# Side chains at the interface: a minibinder against a DUF4365 protein

The starting design was an 84-residue minibinder that lay with its first and third helices against the target, a DUF4365 domain-containing protein from Micromonosporaceae. All structures and binding outcomes here were predicted computationally, and none was measured experimentally.

Target sequence: MHKNVHQGLHGEGFIHALACAGGFITARATLDVDGVDLQIAFPGPRGTVRSPKIEVQVKSASSPSIRDGVLFHRLSAIHHNHLAGPGFQVPRFLAVVIVPQETADYAVCTDEHMRLSTAAYWRSLADQELRPVGEGHPESVTVEVPLRNLLTVRAIRCLLEGDLEGAAR

Starting binder sequence: HHNLSKRRILAAEYFEKMKKLKDAILDKELSPEEAQKIFEEIMKEFKQALKENGIDDEEYIEDKYEDAADDVEFWIDLGKELNQ

Along binder helix 1, Arg8 formed a salt bridge with target Asp105, Phe15 rested against target Gln101, and Lys22 hydrogen-bonded to the backbone of target Pro64. Target Arg67 paired with binder Asp23 and Asp27 and also touched binder Leu26.

Helix 3 faced the target's strands. Binder Phe74 lay against target Phe72, Arg74 and Thr142, binder Leu78 against target Phe72, and binder Leu82 against target Arg67 and Phe72. Target Lys3 made a salt bridge with binder Asp67 but also sat near the like charge of binder Lys64.

Each round made one or more replacements in the working design, meaning the best design up to that point, and was compared with it.

## Round 1: K20A

The replacement K20A left predicted binding essentially unchanged. Binder Lys20, in helix 1, had no consistent target partner, so there was no evident contact to lose. However, the alanine variant could not be placed reliably on the target, which left that explanation uncertain. The starting design was kept.

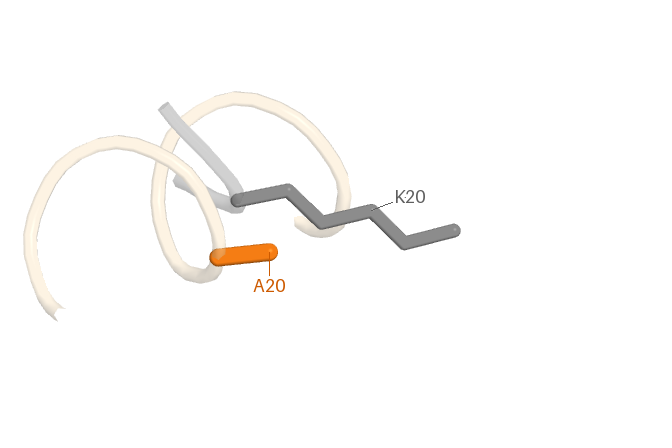
K20A, with the old side chain gray and the new one orange; target residues, blue in close-ups, are too distant to appear here. Dashes in these pictures mark polar contacts in a single prediction; some don't hold up in repeat predictions, and the text doesn't count them.

## Round 2: R8D and L78K

Together, R8D and L78K reduced predicted binding. Binder Arg8 had paired with target Asp105, and binder Leu78 had lain against target Phe72. The variant had no dependable pose. Facing an acid with another acid, or exchanging a hydrophobic contact for a charged group, could each have been costly, but their effects could not be separated. Neither was retained.

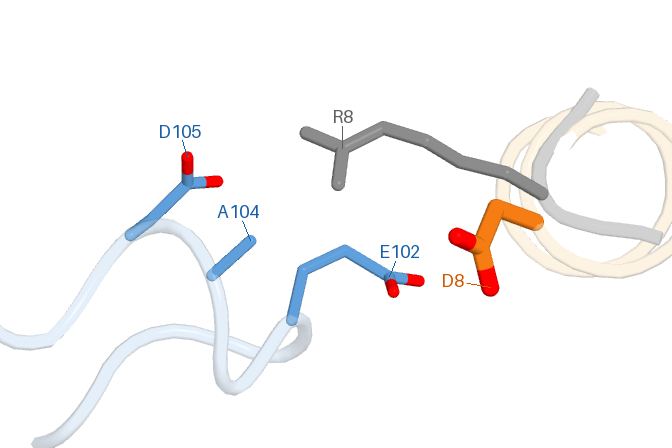
R8D near target Glu102, Ala104 and Asp105, with the variant superimposed on the earlier design's pose.

## Round 3: F15Y

Predicted binding improved with F15Y. In helix 1, binder Phe15 had touched Gln101 in a target loop. Tyrosine preserved that contact, extended the packing to target Glu102 and hydrogen-bonded to it. The gain probably came from keeping the aromatic ring while adding a hydroxyl suited to this polar loop. Tyr15 entered the working design.

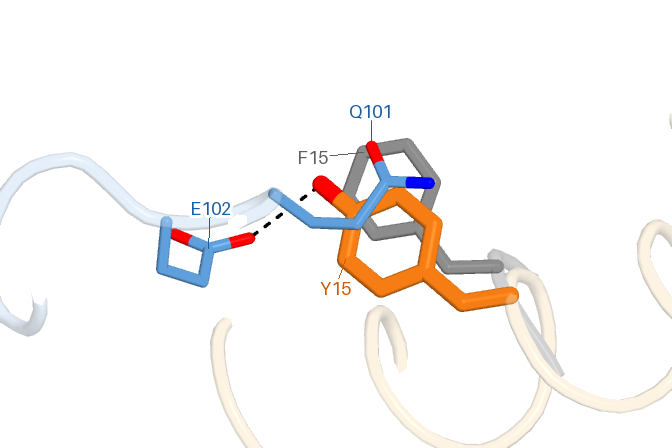
F15Y beside target Gln101 and Glu102.

## Round 4: L78Y

With L78Y, predicted binding was reduced. Whereas binder Leu78 had rested on target Phe72, tyrosine found no lasting contact, and the binder adopted a different pose. The larger, more polar side chain may not have fitted the space that leucine occupied. Leucine stayed.

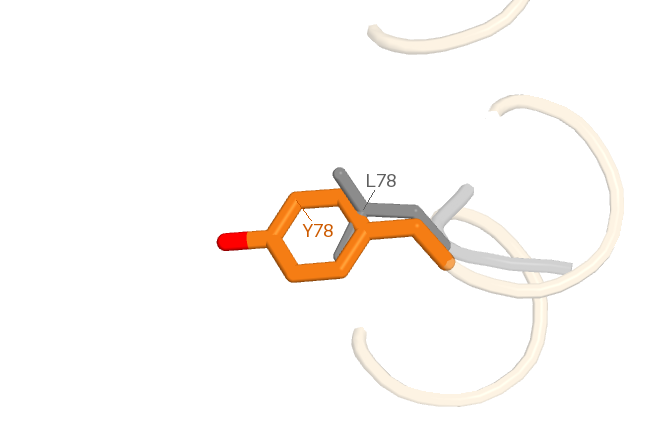
L78Y, with the old binder superimposed on the new pose and no target residue near enough to draw.

## Round 5: F74N

F74N greatly reduced predicted binding. In the working design, binder Phe74 lay across target His73, Arg74 and Thr142; with asparagine, no reliable arrangement of the complex emerged. A small polar amide presumably could not replace the broad surface that the ring offered these strand residues. The replacement was discarded.

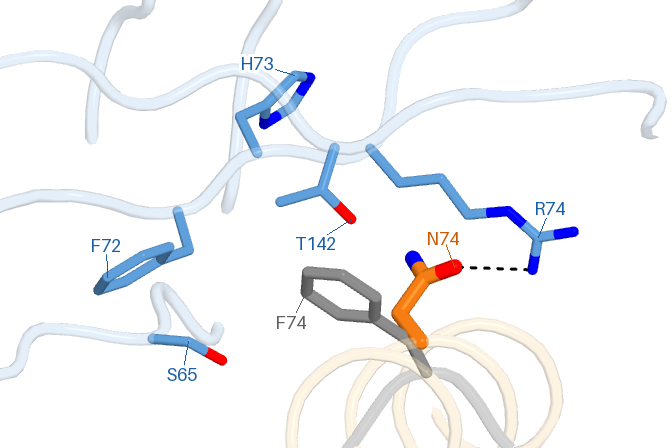
F74N with target Ser65, Phe72, His73, Arg74 and Thr142.

## Round 6: E13Q

Predicted binding was about the same after E13Q. Neither glutamate nor glutamine at this helix 1 position engaged the target consistently, which may explain why removing the charge mattered little. The working design kept Glu13.

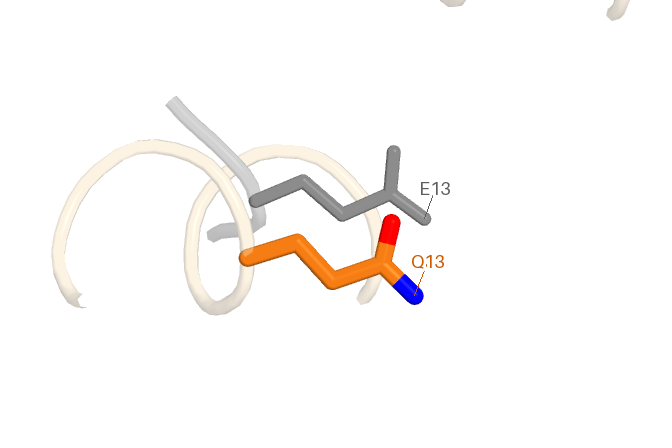
E13Q, with no target residue close enough to show.

## Round 7: F74L

The replacement F74L caused a large reduction in predicted binding. The binder's ring had contacted target His73, Arg74 and Thr142, and the leucine variant could not be positioned with confidence. Since leucine is nonpolar yet fared poorly, like asparagine, hydrophobicity alone seemed insufficient. The size and flat face of phenylalanine probably mattered, and it remained in place.

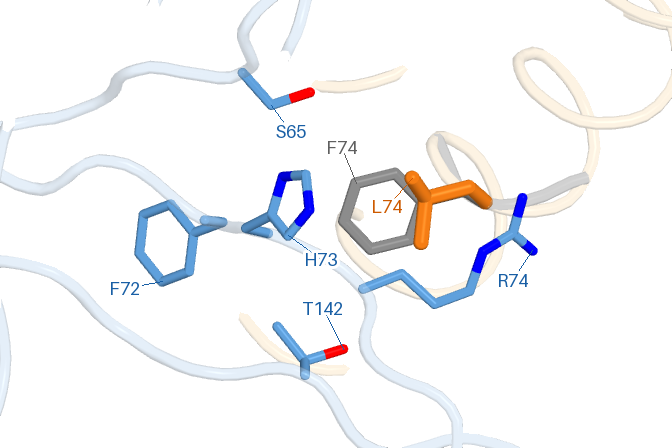
F74L overlaid on the earlier design's pose, among target Ser65, Phe72, His73, Arg74 and Thr142.

## Round 8: R8A

R8A reduced predicted binding. Shortening binder Arg8 to alanine removed its salt bridge with target Asp105 and supplied no steady contact in return. This single replacement supported a role for the long, positive side chain, which round 2 had only suggested. Arg8 was retained.

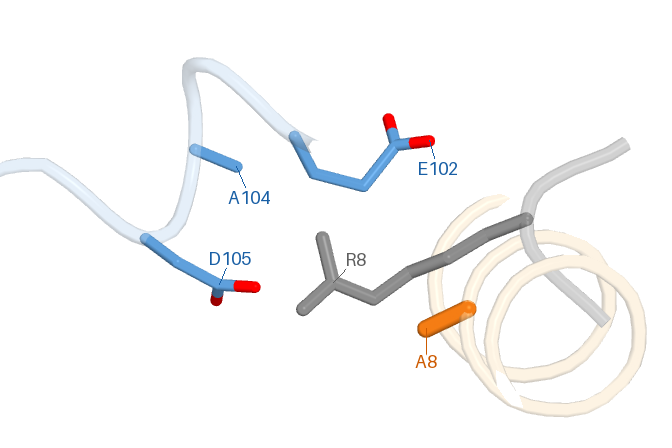
R8A near target Glu102, Ala104 and Asp105.

## Round 9: F74D and L82I

Predicted binding fell sharply when F74D was combined with L82I. Binder Phe74 had covered target His73, Arg74 and Thr142, while binder Leu82 had touched target Arg67 and Phe72. The variant's placement was uncertain. Given rounds 5 and 7, losing the ring could have been enough to explain the result, so the effect of Ile82 remained unknown. Both replacements were dropped.

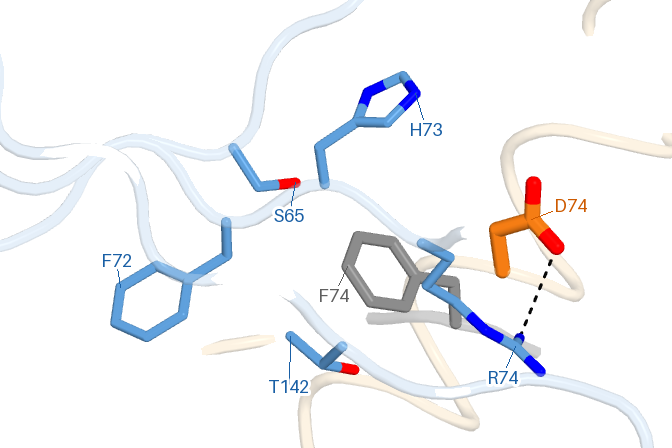
F74D with target Ser65, Phe72, His73, Arg74 and Thr142.

## Round 10: Y15E

After Y15E, predicted binding was reduced. Binder Glu15 still touched target Gln101 and now hydrogen-bonded to it, but tyrosine's packing and hydrogen bond with target Glu102 were gone. A hydrogen bond alone apparently did not make up for the ring, and a negative charge may have been unwelcome near that target glutamate. Tyr15 stayed.

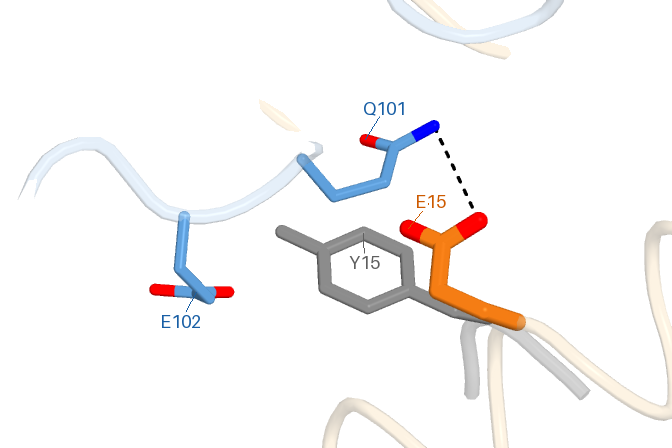
Y15E beside target Gln101 and Glu102.

## Round 11: L78I

L78I reduced predicted binding by a wide margin. Binder Leu78 had packed against target Phe72, whereas the isoleucine variant gave no trustworthy pose. These side chains are isomers, but isoleucine branches nearer the backbone and is somewhat less favorable in helices. Taken with the tyrosine result, this suggested a need for leucine's particular shape. The working design was left as it was.

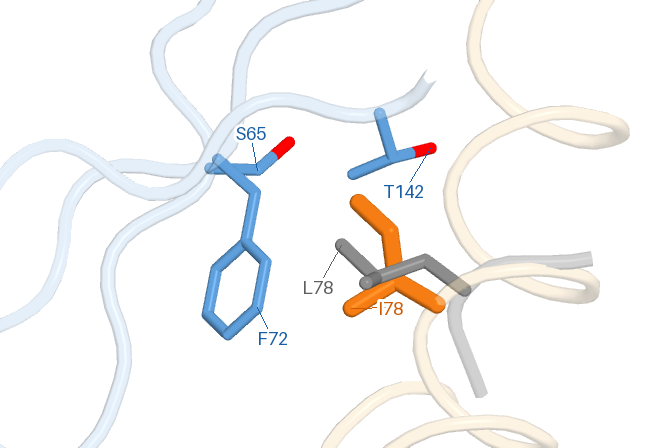
L78I near target Ser65, Phe72 and Thr142.

## Round 12: K22Q

The replacement K22Q improved predicted binding. Like the lysine before it, binder Gln22 hydrogen-bonded to the backbone of target Pro64, and it also bonded to target Ser65. An amide can both donate and accept hydrogen bonds, which plausibly suited this junction of loop and strand.

Elsewhere, binder Asp71 gained a hydrogen bond to target Ser63, while binder Lys19 came near target Arg67, a potentially repulsive pairing. Gln22 was carried forward with Tyr15.

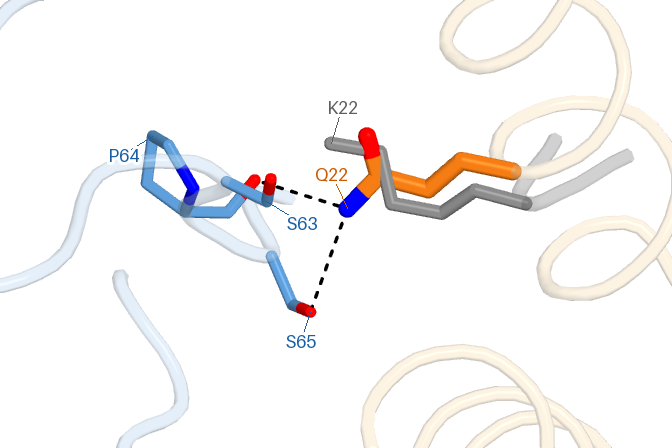
K22Q alongside target Ser63, Pro64 and Ser65.

## Round 13: R7K and A68G

The pair R7K and A68G reduced predicted binding. Neither binder position had a persistent target contact before or after. Elsewhere, binder Tyr60 came to rest on target Glu102, binder Asp77 formed a salt bridge with target Arg74, and binder Lys19 no longer sat near target Arg67.

These seemingly helpful shifts did not explain the result. Glycine may have destabilized helix 3, but it was not tested alone. Neither replacement was kept.

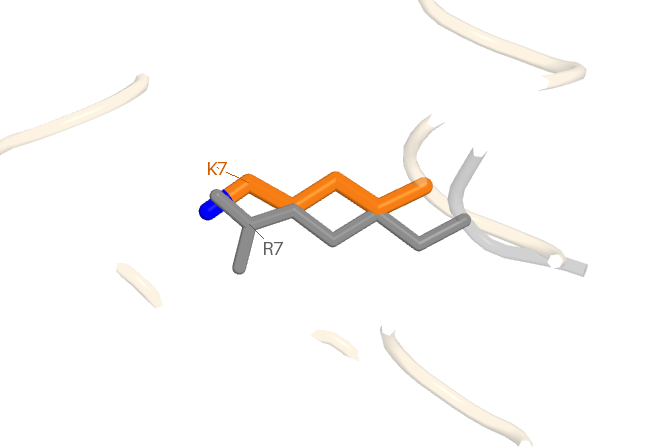
R7K, with no target residue within drawing range.

## Round 14: W75N and L78F

Predicted binding was greatly reduced by W75N together with L78F. Binder Trp75 had hydrogen-bonded to target Ser65, and binder Leu78 had contacted target Phe72. No convincing pose was found for the variant. Asparagine might have been too short to reach the serine, and phenylalanine too bulky for leucine's place, but either or both could have been responsible. The pair was set aside.

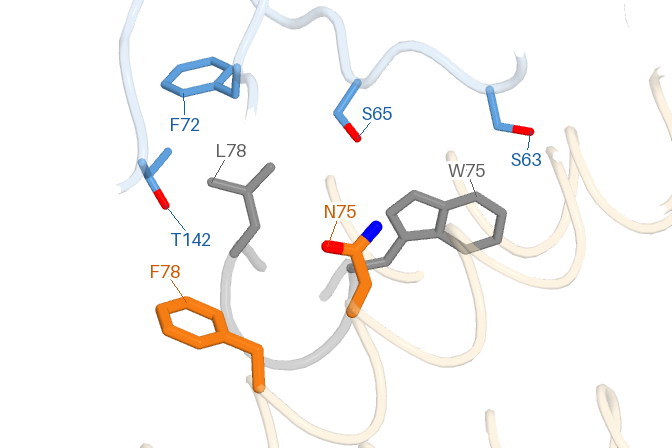
L78F and W75N superimposed on the earlier design's pose, with target Ser63, Ser65, Phe72 and Thr142.

## Round 15: A12E and I25T

Combining A12E with I25T improved predicted binding. Neither original helix 1 residue had a regular target partner. Binder Thr25 still had none, and binder Glu12 sat near target Asp105, where like charges would ordinarily repel.

Elsewhere, binder Arg8 gained packing against target Glu102, and binder Gln22 gained a hydrogen bond to the backbone of target Ser63. Binder Lys64 lost a salt bridge with target Glu102, and binder Asp71 lost its bond to target Ser63. Helix 1 may have settled more favorably, but the contacts gave no clear explanation, and neither replacement could be credited alone. Both joined the working design.

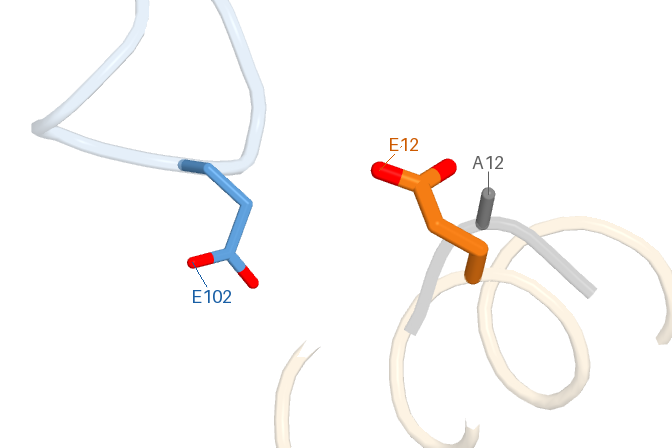
A12E with target Glu102.

## Round 16: E73D

E73D left predicted binding effectively unchanged. This helix 3 position made no sustained target contact with either acid, so shortening the side chain probably had little to disturb. Glu73 was kept.

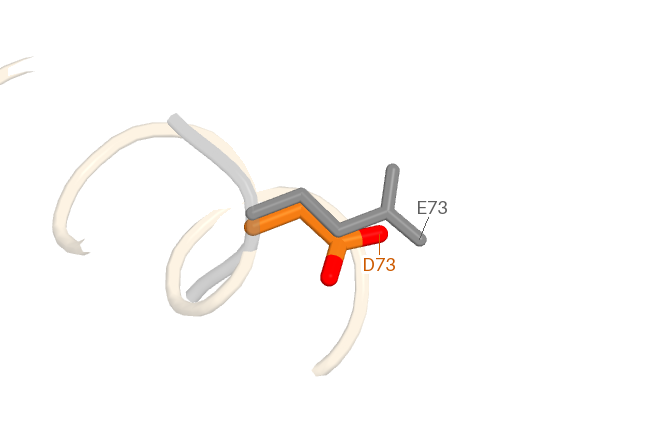
E73D, with no target residue near enough to appear.

## The resulting design

The best design came from round 15 and carried A12E, F15Y, K22Q and I25T. Its predicted binding was greatly improved over the start, and its interface was modelled with confidence.

Final binder sequence: HHNLSKRRILAEEYYEKMKKLQDATLDKELSPEEAQKIFEEIMKEFKQALKENGIDDEEYIEDKYEDAADDVEFWIDLGKELNQ

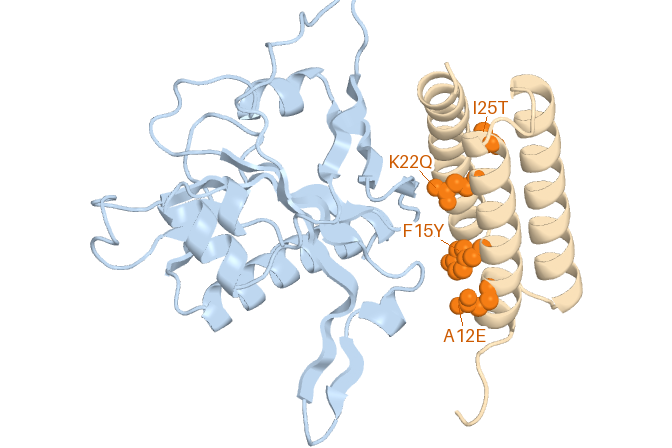
The whole final complex, with the target pale blue, the binder pale orange and the side chains that differ from the start as orange spheres.

## What this target wants from a binder

On binder helix 3, the predictions favored phenylalanine at position 74, against target Phe72, His73, Arg74 and Thr142, and leucine at 78, against target Phe72. Binder Trp75 bonded to target Ser65 and binder Leu82 touched target Arg67 and Phe72, though neither was tested alone.

On helix 1, they favored arginine at 8 opposite target Asp105, tyrosine at 15 for packing and hydrogen bonding at the target's Gln101–Glu102 loop, and glutamine at 22 for hydrogen bonds along target Ser63–Ser65. Binder Asp23, Leu26 and Asp27 engaged target Arg67 but were never varied. Binder Glu12 and Thr25 were supported only as a pair.

The predictions argued against removing the binder's positive side chain at 8, putting an acid at 15, or giving up the ring at 74. They also argued against treating hydrophobic residues as interchangeable where helix 3 met the target's strands: even F74L and L78I greatly reduced predicted binding.